Q: The target is a bacterial type II toxin-antitoxin system RelE/ParE family toxin.

Target sequence: MAYSVRIKRSAVKALGRIPKHDRVRIVDAIDGLAEHPHAGSSLKGGLRGLRRLRVGVYRVVYEVQDAALVILVVRVAHRGTVYRY

Starting nanobody, numbered sequentially along its chain: QLQLVESGGGLVQAGGSLRLSCTASGFSIVMGWFRQGPGKEREFVASIKTNRGTTNYADSVKGRFTISRDNAKNTLYLQMNSLKSEDTAVYYCAAANSWPRGGEITPSQFAYWGKGTRVTVSS

A model of the two together, with the target as the first chain:
Amino acid sequence: MAYSVRIKRSAVKALGRIPKHDRVRIVDAIDGLAEHPHAGSSLKGGLRGLRRLRVGVYRVVYEVQDAALVILVVRVAHRGTVYRY
Amino acid sequence: QLQLVESGGGLVQAGGSLRLSCTASGFSIVMGWFRQGPGKEREFVASIKTNRGTTNYADSVKGRFTISRDNAKNTLYLQMNSLKSEDTAVYYCAAANSWPRGGEITPSQFAYWGKGTRVTVSS
Repeated sequence: MAYSVRIKRSAVKALGRIPKHDRVRIVDAIDGLAEHPHAGSSLKGGLRGLRRLRVGVYRVVYEVQDAALVILVVRVAHRGTVYRY
Repeated sequence: QLQLVESGGGLVQAGGSLRLSCTASGFSIVMGWFRQGPGKEREFVASIKTNRGTTNYADSVKGRFTISRDNAKNTLYLQMNSLKSEDTAVYYCAAANSWPRGGEITPSQFAYWGKGTRVTVSS
């Protein structure tokens, strides 16, 4: 049974500001998480419970909610800024 | 937050055509059209993934309706041809931050809605 994918509005807005070429690749990678929810790496420390997927110079931070079968994408940003608010 | 404004509804004779528009205030992952006829629940009409332009249609409109999007204007269109009296409904623009998973596409999968535009098809 595949996971559903949800993307926080702030991450959708960030995607809208990313050039189309990169955005297409990022959205395709996010869609693939439905079949491979653990493709990204586990994060530690203050980001414990989240995972990171690498797509070129961008990073997708997401949570796998196993009980609900949901992947929640919480952030999409350049690798140099993804862990800052 | 995300605002959706429909236009283009009206009265049209059976066999005729209408084009609905929906202007969005920002980017979204999936946009679509739903409709609600008198005494019925909202039903799916068509959707488009904004990224690749992948479309889905309800069987009842396939071949007659075309969904499309103008990326530069953040505007969604529904071209409705060969209209039938059964197409009479309020048409709603909708947007989602997720895309549907297998099976039926339902209103609960969409987080943002316009106020609707009425289409009446006369015989």

A: Every structure and outcome here is a computer prediction, with nothing measured in a lab.

Q: What does R52T do to the nanobody?

A: It is predicted to bind worse. The binder's Arg52 forms a salt bridge with the target's Asp28, which a short, neutral threonine cannot replace, and the variant has no reliable placement on the target. The starting design remains the running best.

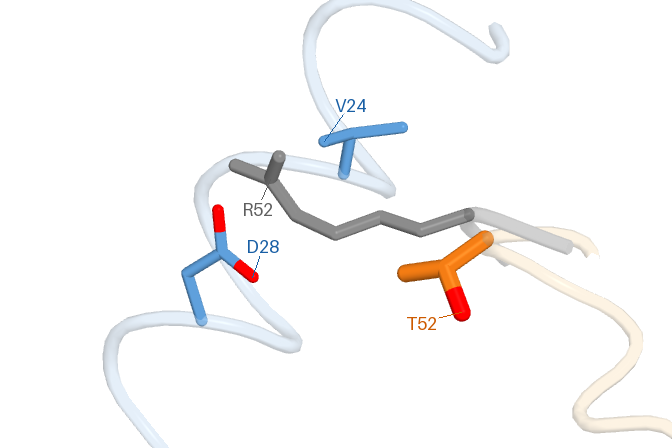
R52T beside target Val24 and Asp28, with the old side chain in gray, the new one in orange and target residues in blue. In every panel, a dashed line is a polar contact in that particular model; the text follows the consensus of the predictions, so the two can differ.

Q: What about R52H, N97Y, S98W and W99R together?

A: They bring a large predicted loss, and no convincing complex forms. Besides removing the Arg52 salt bridge, they alter a binder loop in which Asn97 pairs its backbone with target Ile7, Ser98 rests on Arg6, and Trp99 meets Ile7 and Asp31. No single mutation can be blamed.

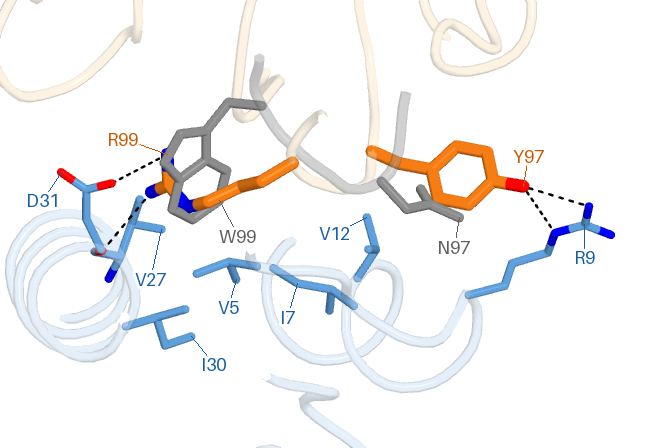
W99R and N97Y, with target residues including Ile7, Val12 and Asp31.

Q: And G26A, F27M, N51D and R101K?

A: This is a far poorer predicted binder, with an uncertain position. Originally, binder Phe27 lies against target Val12, Gly16 and Arg23, and binder Asn51 against Val24 and Val27. Losing the ring or putting a charge beside those valines could hurt, but the mutations are not tested separately.

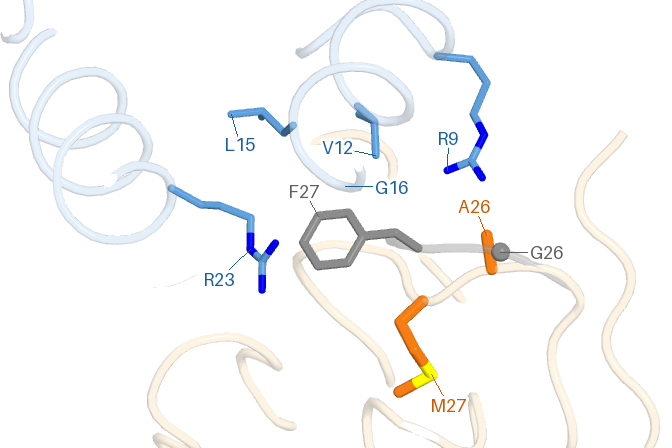
F27M and G26A laid onto the earlier design's pose, near target Arg9, Val12, Gly16 and Arg23.

Q: How does P100R fare?

A: It is predicted to bind better and becomes the running best. Pro100 has no consistent target contact, and Arg100 only grazes the target's Ser4. The benefit may be indirect: removing the rigid proline could let the loop adjust, since neighboring binder Arg101 gains a salt bridge with target Glu35 and contact with Asp31.

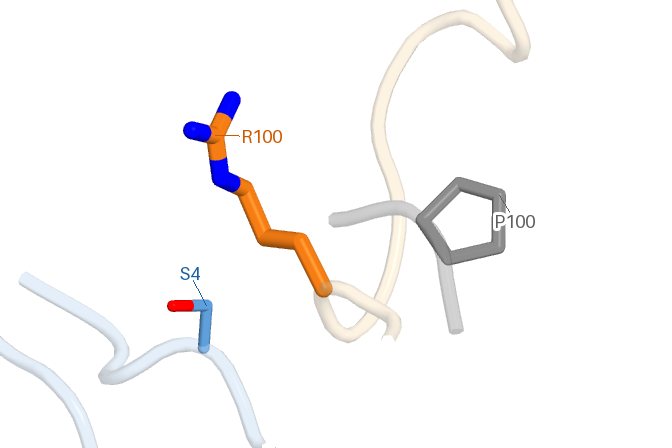
P100R beside target Ser4.

Q: With Arg100 in place, what does N97L do?

A: Predicted binding is much worse. Binder Asn97 makes a backbone hydrogen bond with target Ile7 and touches Val12, whereas the leucine variant cannot be placed with confidence. Leucine has the same backbone groups, so the contacts leave the cause unclear.

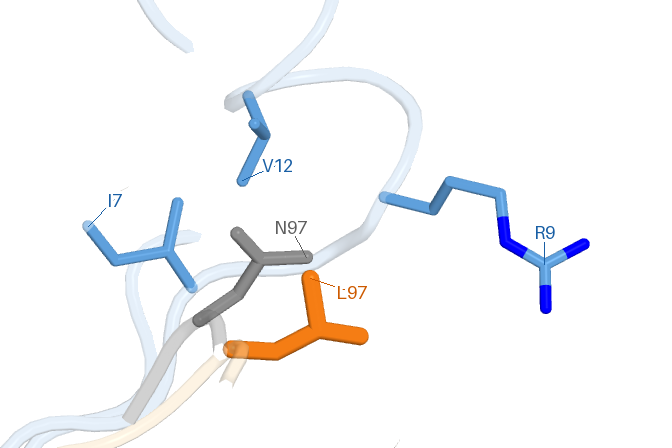
N97L with target Ile7, Arg9 and Val12.

Q: What happens with R100S?

A: It is inferior by the score. Arginine and serine both just brush the target's Ser4, so direct contacts do not explain the difference. Arg100 stays, and its advantage seems to involve more than the absence of proline.

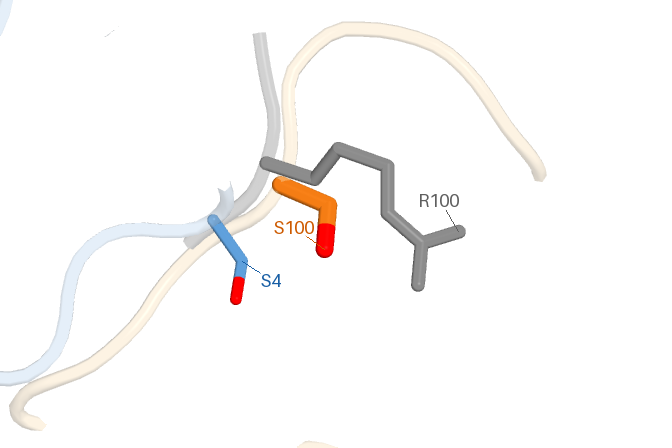
R100S next to target Ser4.

Q: What about N97S?

A: That is a predicted loss. Serine keeps the backbone hydrogen bond to target Ile7, but leans on that residue instead of Val12. The shorter side chain may fill this site less well.

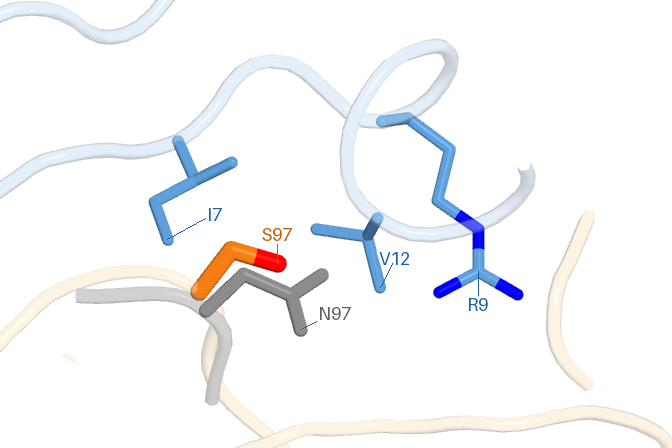
N97S among target Ile7, Arg9 and Val12.

Q: What comes of combining T50W, N97L, S108A and A111D?

A: The result is a better predicted binder, and all four mutations carry forward. Where Thr50 hardly reaches target Arg23, Trp50 covers Arg23, Val24 and Val27 on a helix. Binder Leu97 keeps the backbone bond to Ile7 and trades Val12 for Arg6 and Arg9. Binder Asp111 adds a salt bridge to target Arg6 where alanine had no lasting contact, and position 108 stays out of the interface.

Since N97L alone is a large predicted loss, its effect appears to depend on the accompanying mutations.

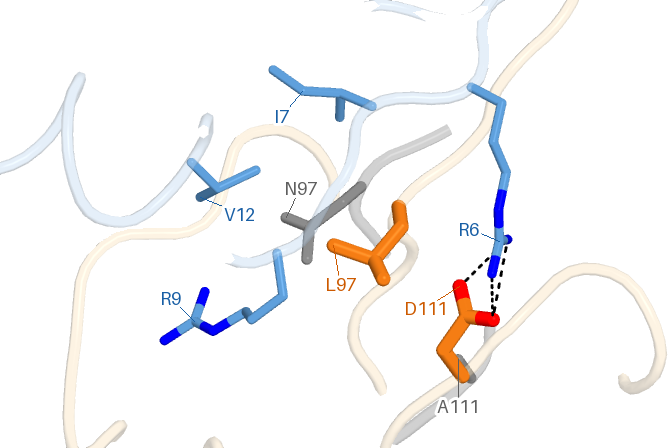
N97L and A111D with target Arg6, Ile7, Arg9 and Val12.

Q: How does S98L do on that background?

A: It is predicted to bind far worse. Leucine touches target Arg6 as serine does, but binder Leu97 loses Arg6 and binder Ile29 loses Val27. The extra bulk may displace its neighbors, and a new hydrogen bond from binder Tyr112 to target Arg9 does not compensate.

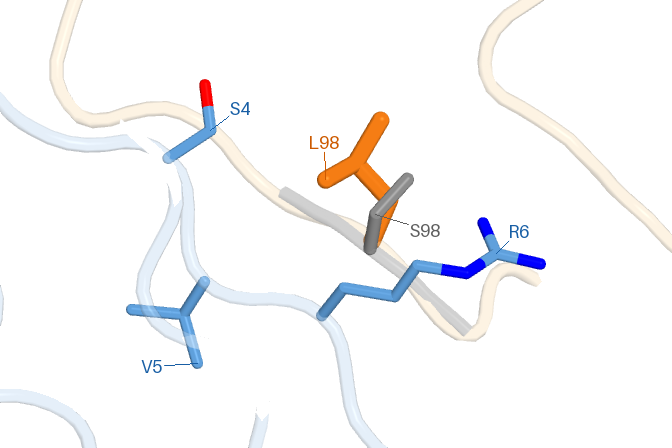
S98L alongside target Ser4, Val5 and Arg6.

Q: And R101K?

A: It gives a predicted gain and joins the running best. Arg101 forms salt bridges with target Asp31 and Glu35, while lysine keeps only the Glu35 bridge. Meanwhile, binder Asn51 gains a hydrogen bond to Asp31, and binder Leu97 settles against target Ile7. Lysine may preserve the useful charge while leaving Asp31 free for another partner.

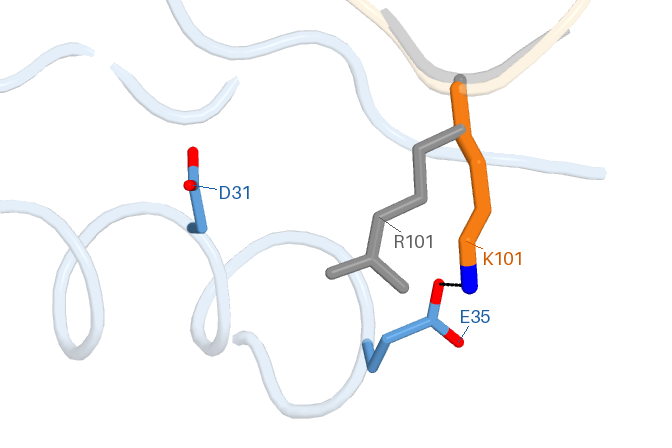
R101K with target Asp31 and Glu35.

Q: What if W50T restores the original threonine?

A: Predicted binding is about the same, and the running best keeps Trp50. Threonine gives up the contacts with target Arg23, Val24 and Val27, while binder Ile29 shifts from Val27 to Ile7, and binder Asn51 gains Val24 but loses its Asp31 bond. The tryptophan's broad contact thus appears dispensable, perhaps because its neighbors adjust.

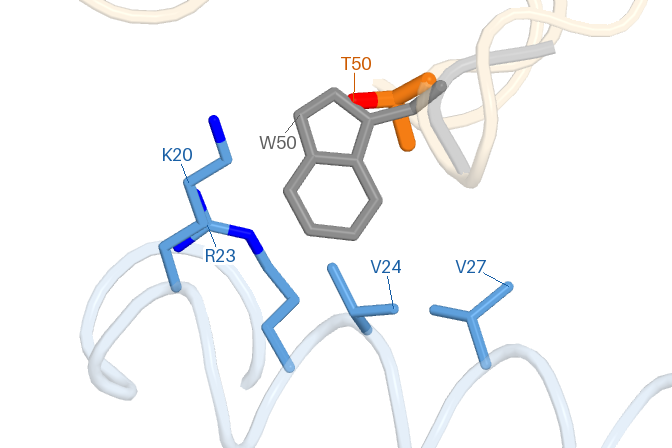
W50T facing target Lys20, Arg23, Val24 and Val27.

Q: What does F27E do?

A: It causes a large predicted loss. Binder Phe27 nestles against target Val12, Leu15, Gly16 and Arg23, with a backbone hydrogen bond to Arg9. Glutamate only skims Val12 and Gly16. A charged group probably suits this largely nonpolar patch poorly, even with Arg23 nearby.

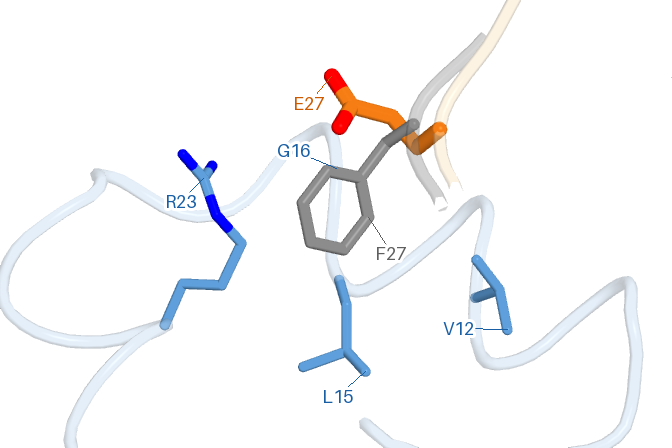
F27E with target Val12, Leu15, Gly16 and Arg23.

Q: And F27Y at the same position?

A: It too is predicted to bind far worse. Of the phenylalanine's target contacts, tyrosine retains only Gly16, and binder Asn51 also loses its bond to Asp31. An aromatic ring is evidently not enough, and the site may have no room for an added polar hydroxyl.

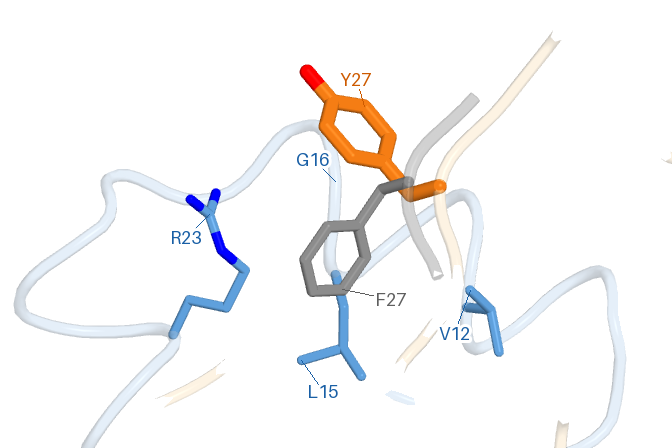
F27Y against target Val12, Leu15, Gly16 and Arg23.

Q: How does Y112L turn out?

A: It is far inferior by the score. Tyr112 only grazes target Arg9, and leucine makes no stable contact. However, binder Leu2 and the Phe27 backbone both lose their hold on Arg9, suggesting that the tyrosine helps organize the residues around it.

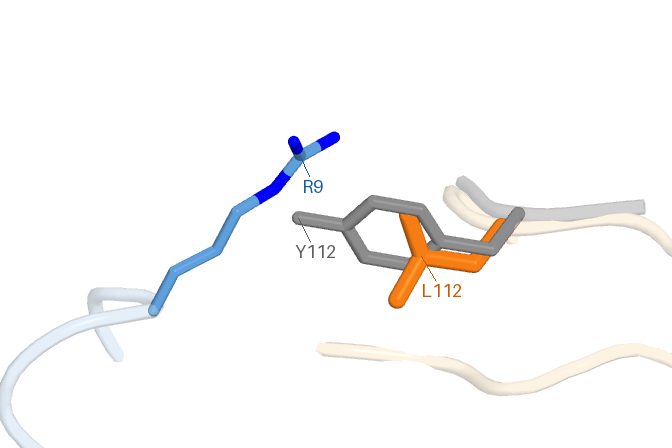
Y112L near target Arg9.

Q: What about D111Y?

A: This variant is a much poorer predicted binder. Tyrosine exchanges the salt bridge with target Arg6 for packing and a hydrogen bond with Arg9, which loses its contacts with binder Leu2 and Phe27. The mutation seems both to remove a useful charge pair and to compete with existing interactions.

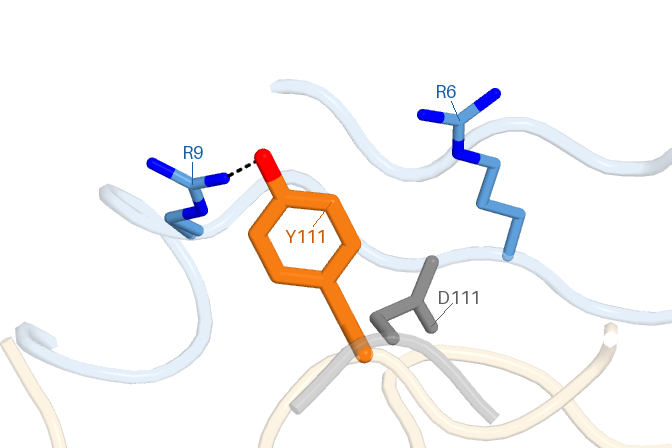
D111Y with target Arg6 and Arg9.

Q: What do F27S, S28P, R52M and S98F do together?

A: They are predicted to bind much worse, with no dependable pose. The binder gives up the Phe27 ring, the Arg52 charge that pairs with target Asp28, and Ser98, which now hydrogen-bonds to target Arg6. Proline also replaces a serine lightly touching target Val12. Their individual effects cannot be separated.

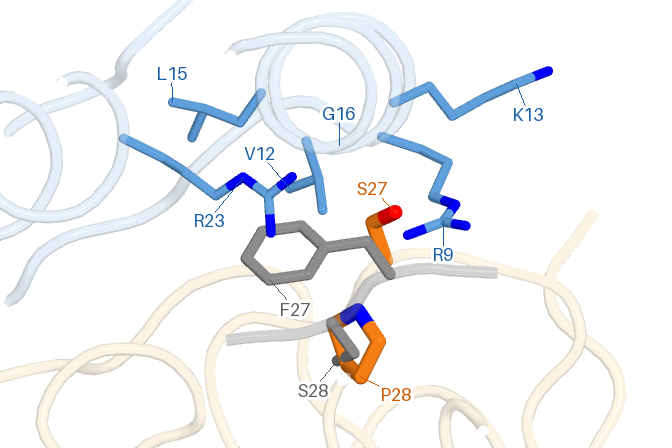
F27S and S28P laid onto the earlier design's pose, with target residues including Arg9, Val12 and Gly16.

Q: How does L97F compare?

A: It is a large predicted loss. The backbone bond to target Ile7 survives, but the ring sits on Val12 instead of Arg6, Ile7 and Arg9. Binder Leu2 and Phe27 again let go of Arg9, so the larger side chain may crowd this region.

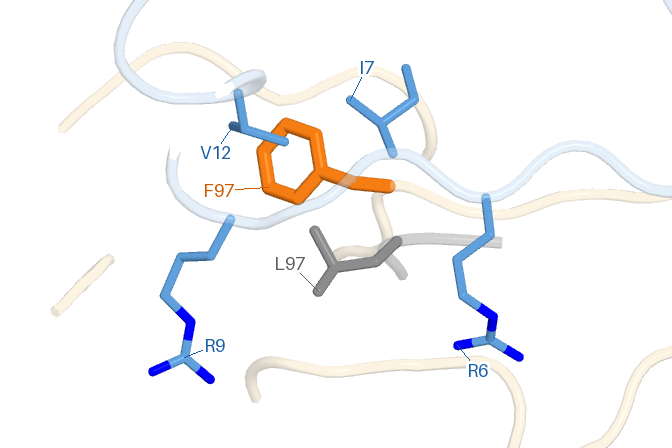
L97F among target Arg6, Ile7, Arg9 and Val12.

Q: What is the effect of K49E?

A: Predicted binding is far worse, and the binder's placement becomes unreliable. Binder Lys49 forms a salt bridge with target Asp31, so reversing its charge probably turns attraction into repulsion.

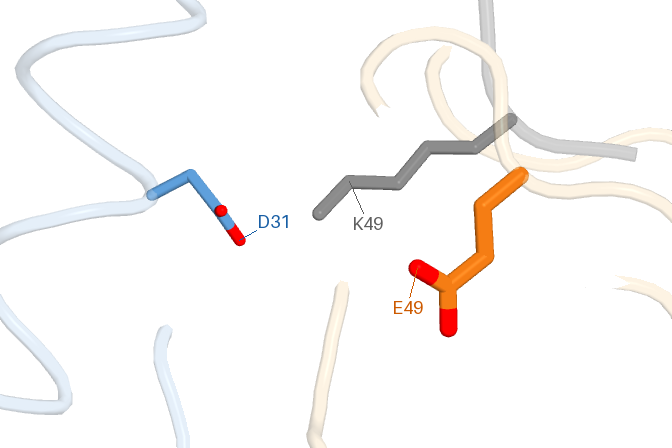
K49E beside target Asp31.

Q: And F27L, N51K, W99L and Y112W?

A: The combination is far inferior by the score, and the binder sits differently. Its Leu27 moves to target Val5 and Asp31, and its Trp112 to Val24, Val27 and Asp28. Binder Lys51 lies near the like-charged target Arg6, whereas Asn51 bonded to Asp28 and Asp31. Leu99 loses the tryptophan's contacts with target Val5, Ile7 and Asp31. With the whole pose changed, no one mutation accounts for the loss.

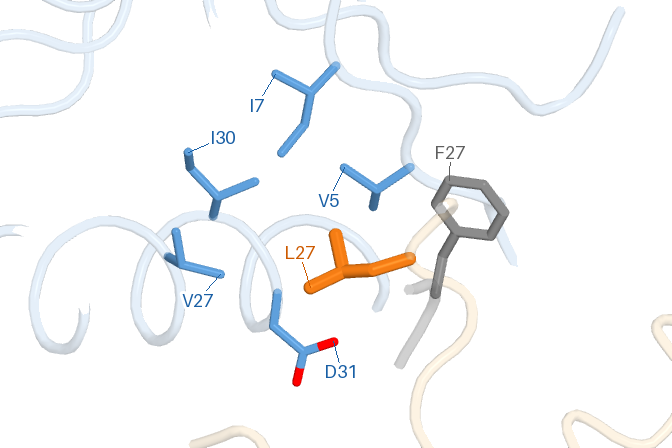
F27L with the old binder laid onto the new pose, near target Val5, Ile7, Val27, Ile30 and Asp31.

Q: Which design is best overall?

A: The one carrying T50W, N97L, P100R, R101K, S108A and A111D. It is predicted to bind far better than the start, with a confidently modelled interface.

Its sequence: QLQLVESGGGLVQAGGSLRLSCTASGFSIVMGWFRQGPGKEREFVASIKWNRGTTNYADSVKGRFTISRDNAKNTLYLQMNSLKSEDTAVYYCAAALSWRKGGEITPAQFDYWGKGTRVTVSS

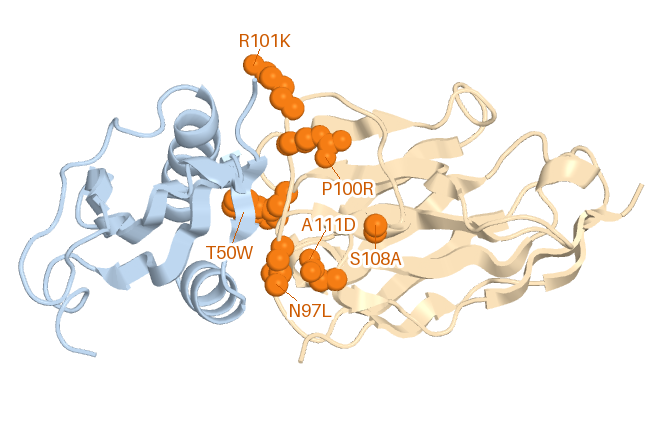
The whole final complex, with the target pale blue, the binder pale orange and side chains that differ from the start as orange spheres.

Q: What does this target want from a binder?

A: The predictions favor a loop that pairs its backbone with the target strand at Val5 and Ile7, using binder Trp99 and Leu97 with a small serine between them. Leucine is favored only in the design that also brings in Asp111 and the accompanying mutations. The target patch at Val12, Leu15 and Gly16 prefers phenylalanine at binder position 27.

They also favor matched charges: binder Lys49, Arg52 and Lys101 opposite target Asp31, Asp28 and Glu35, respectively, and binder Asp111 opposite Arg6. The binder's Asn51 adds hydrogen bonds to the acidic helix. Its Arg100 and Tyr112 are preferred despite modest direct contact, while position 50 accepts tryptophan or threonine.

The predictions argue against polar groups at binder position 27, extra bulk at 98, a ring at 97, removing or reversing the paired charges, and mutations that pull target Arg9 away from binder Leu2 and Phe27.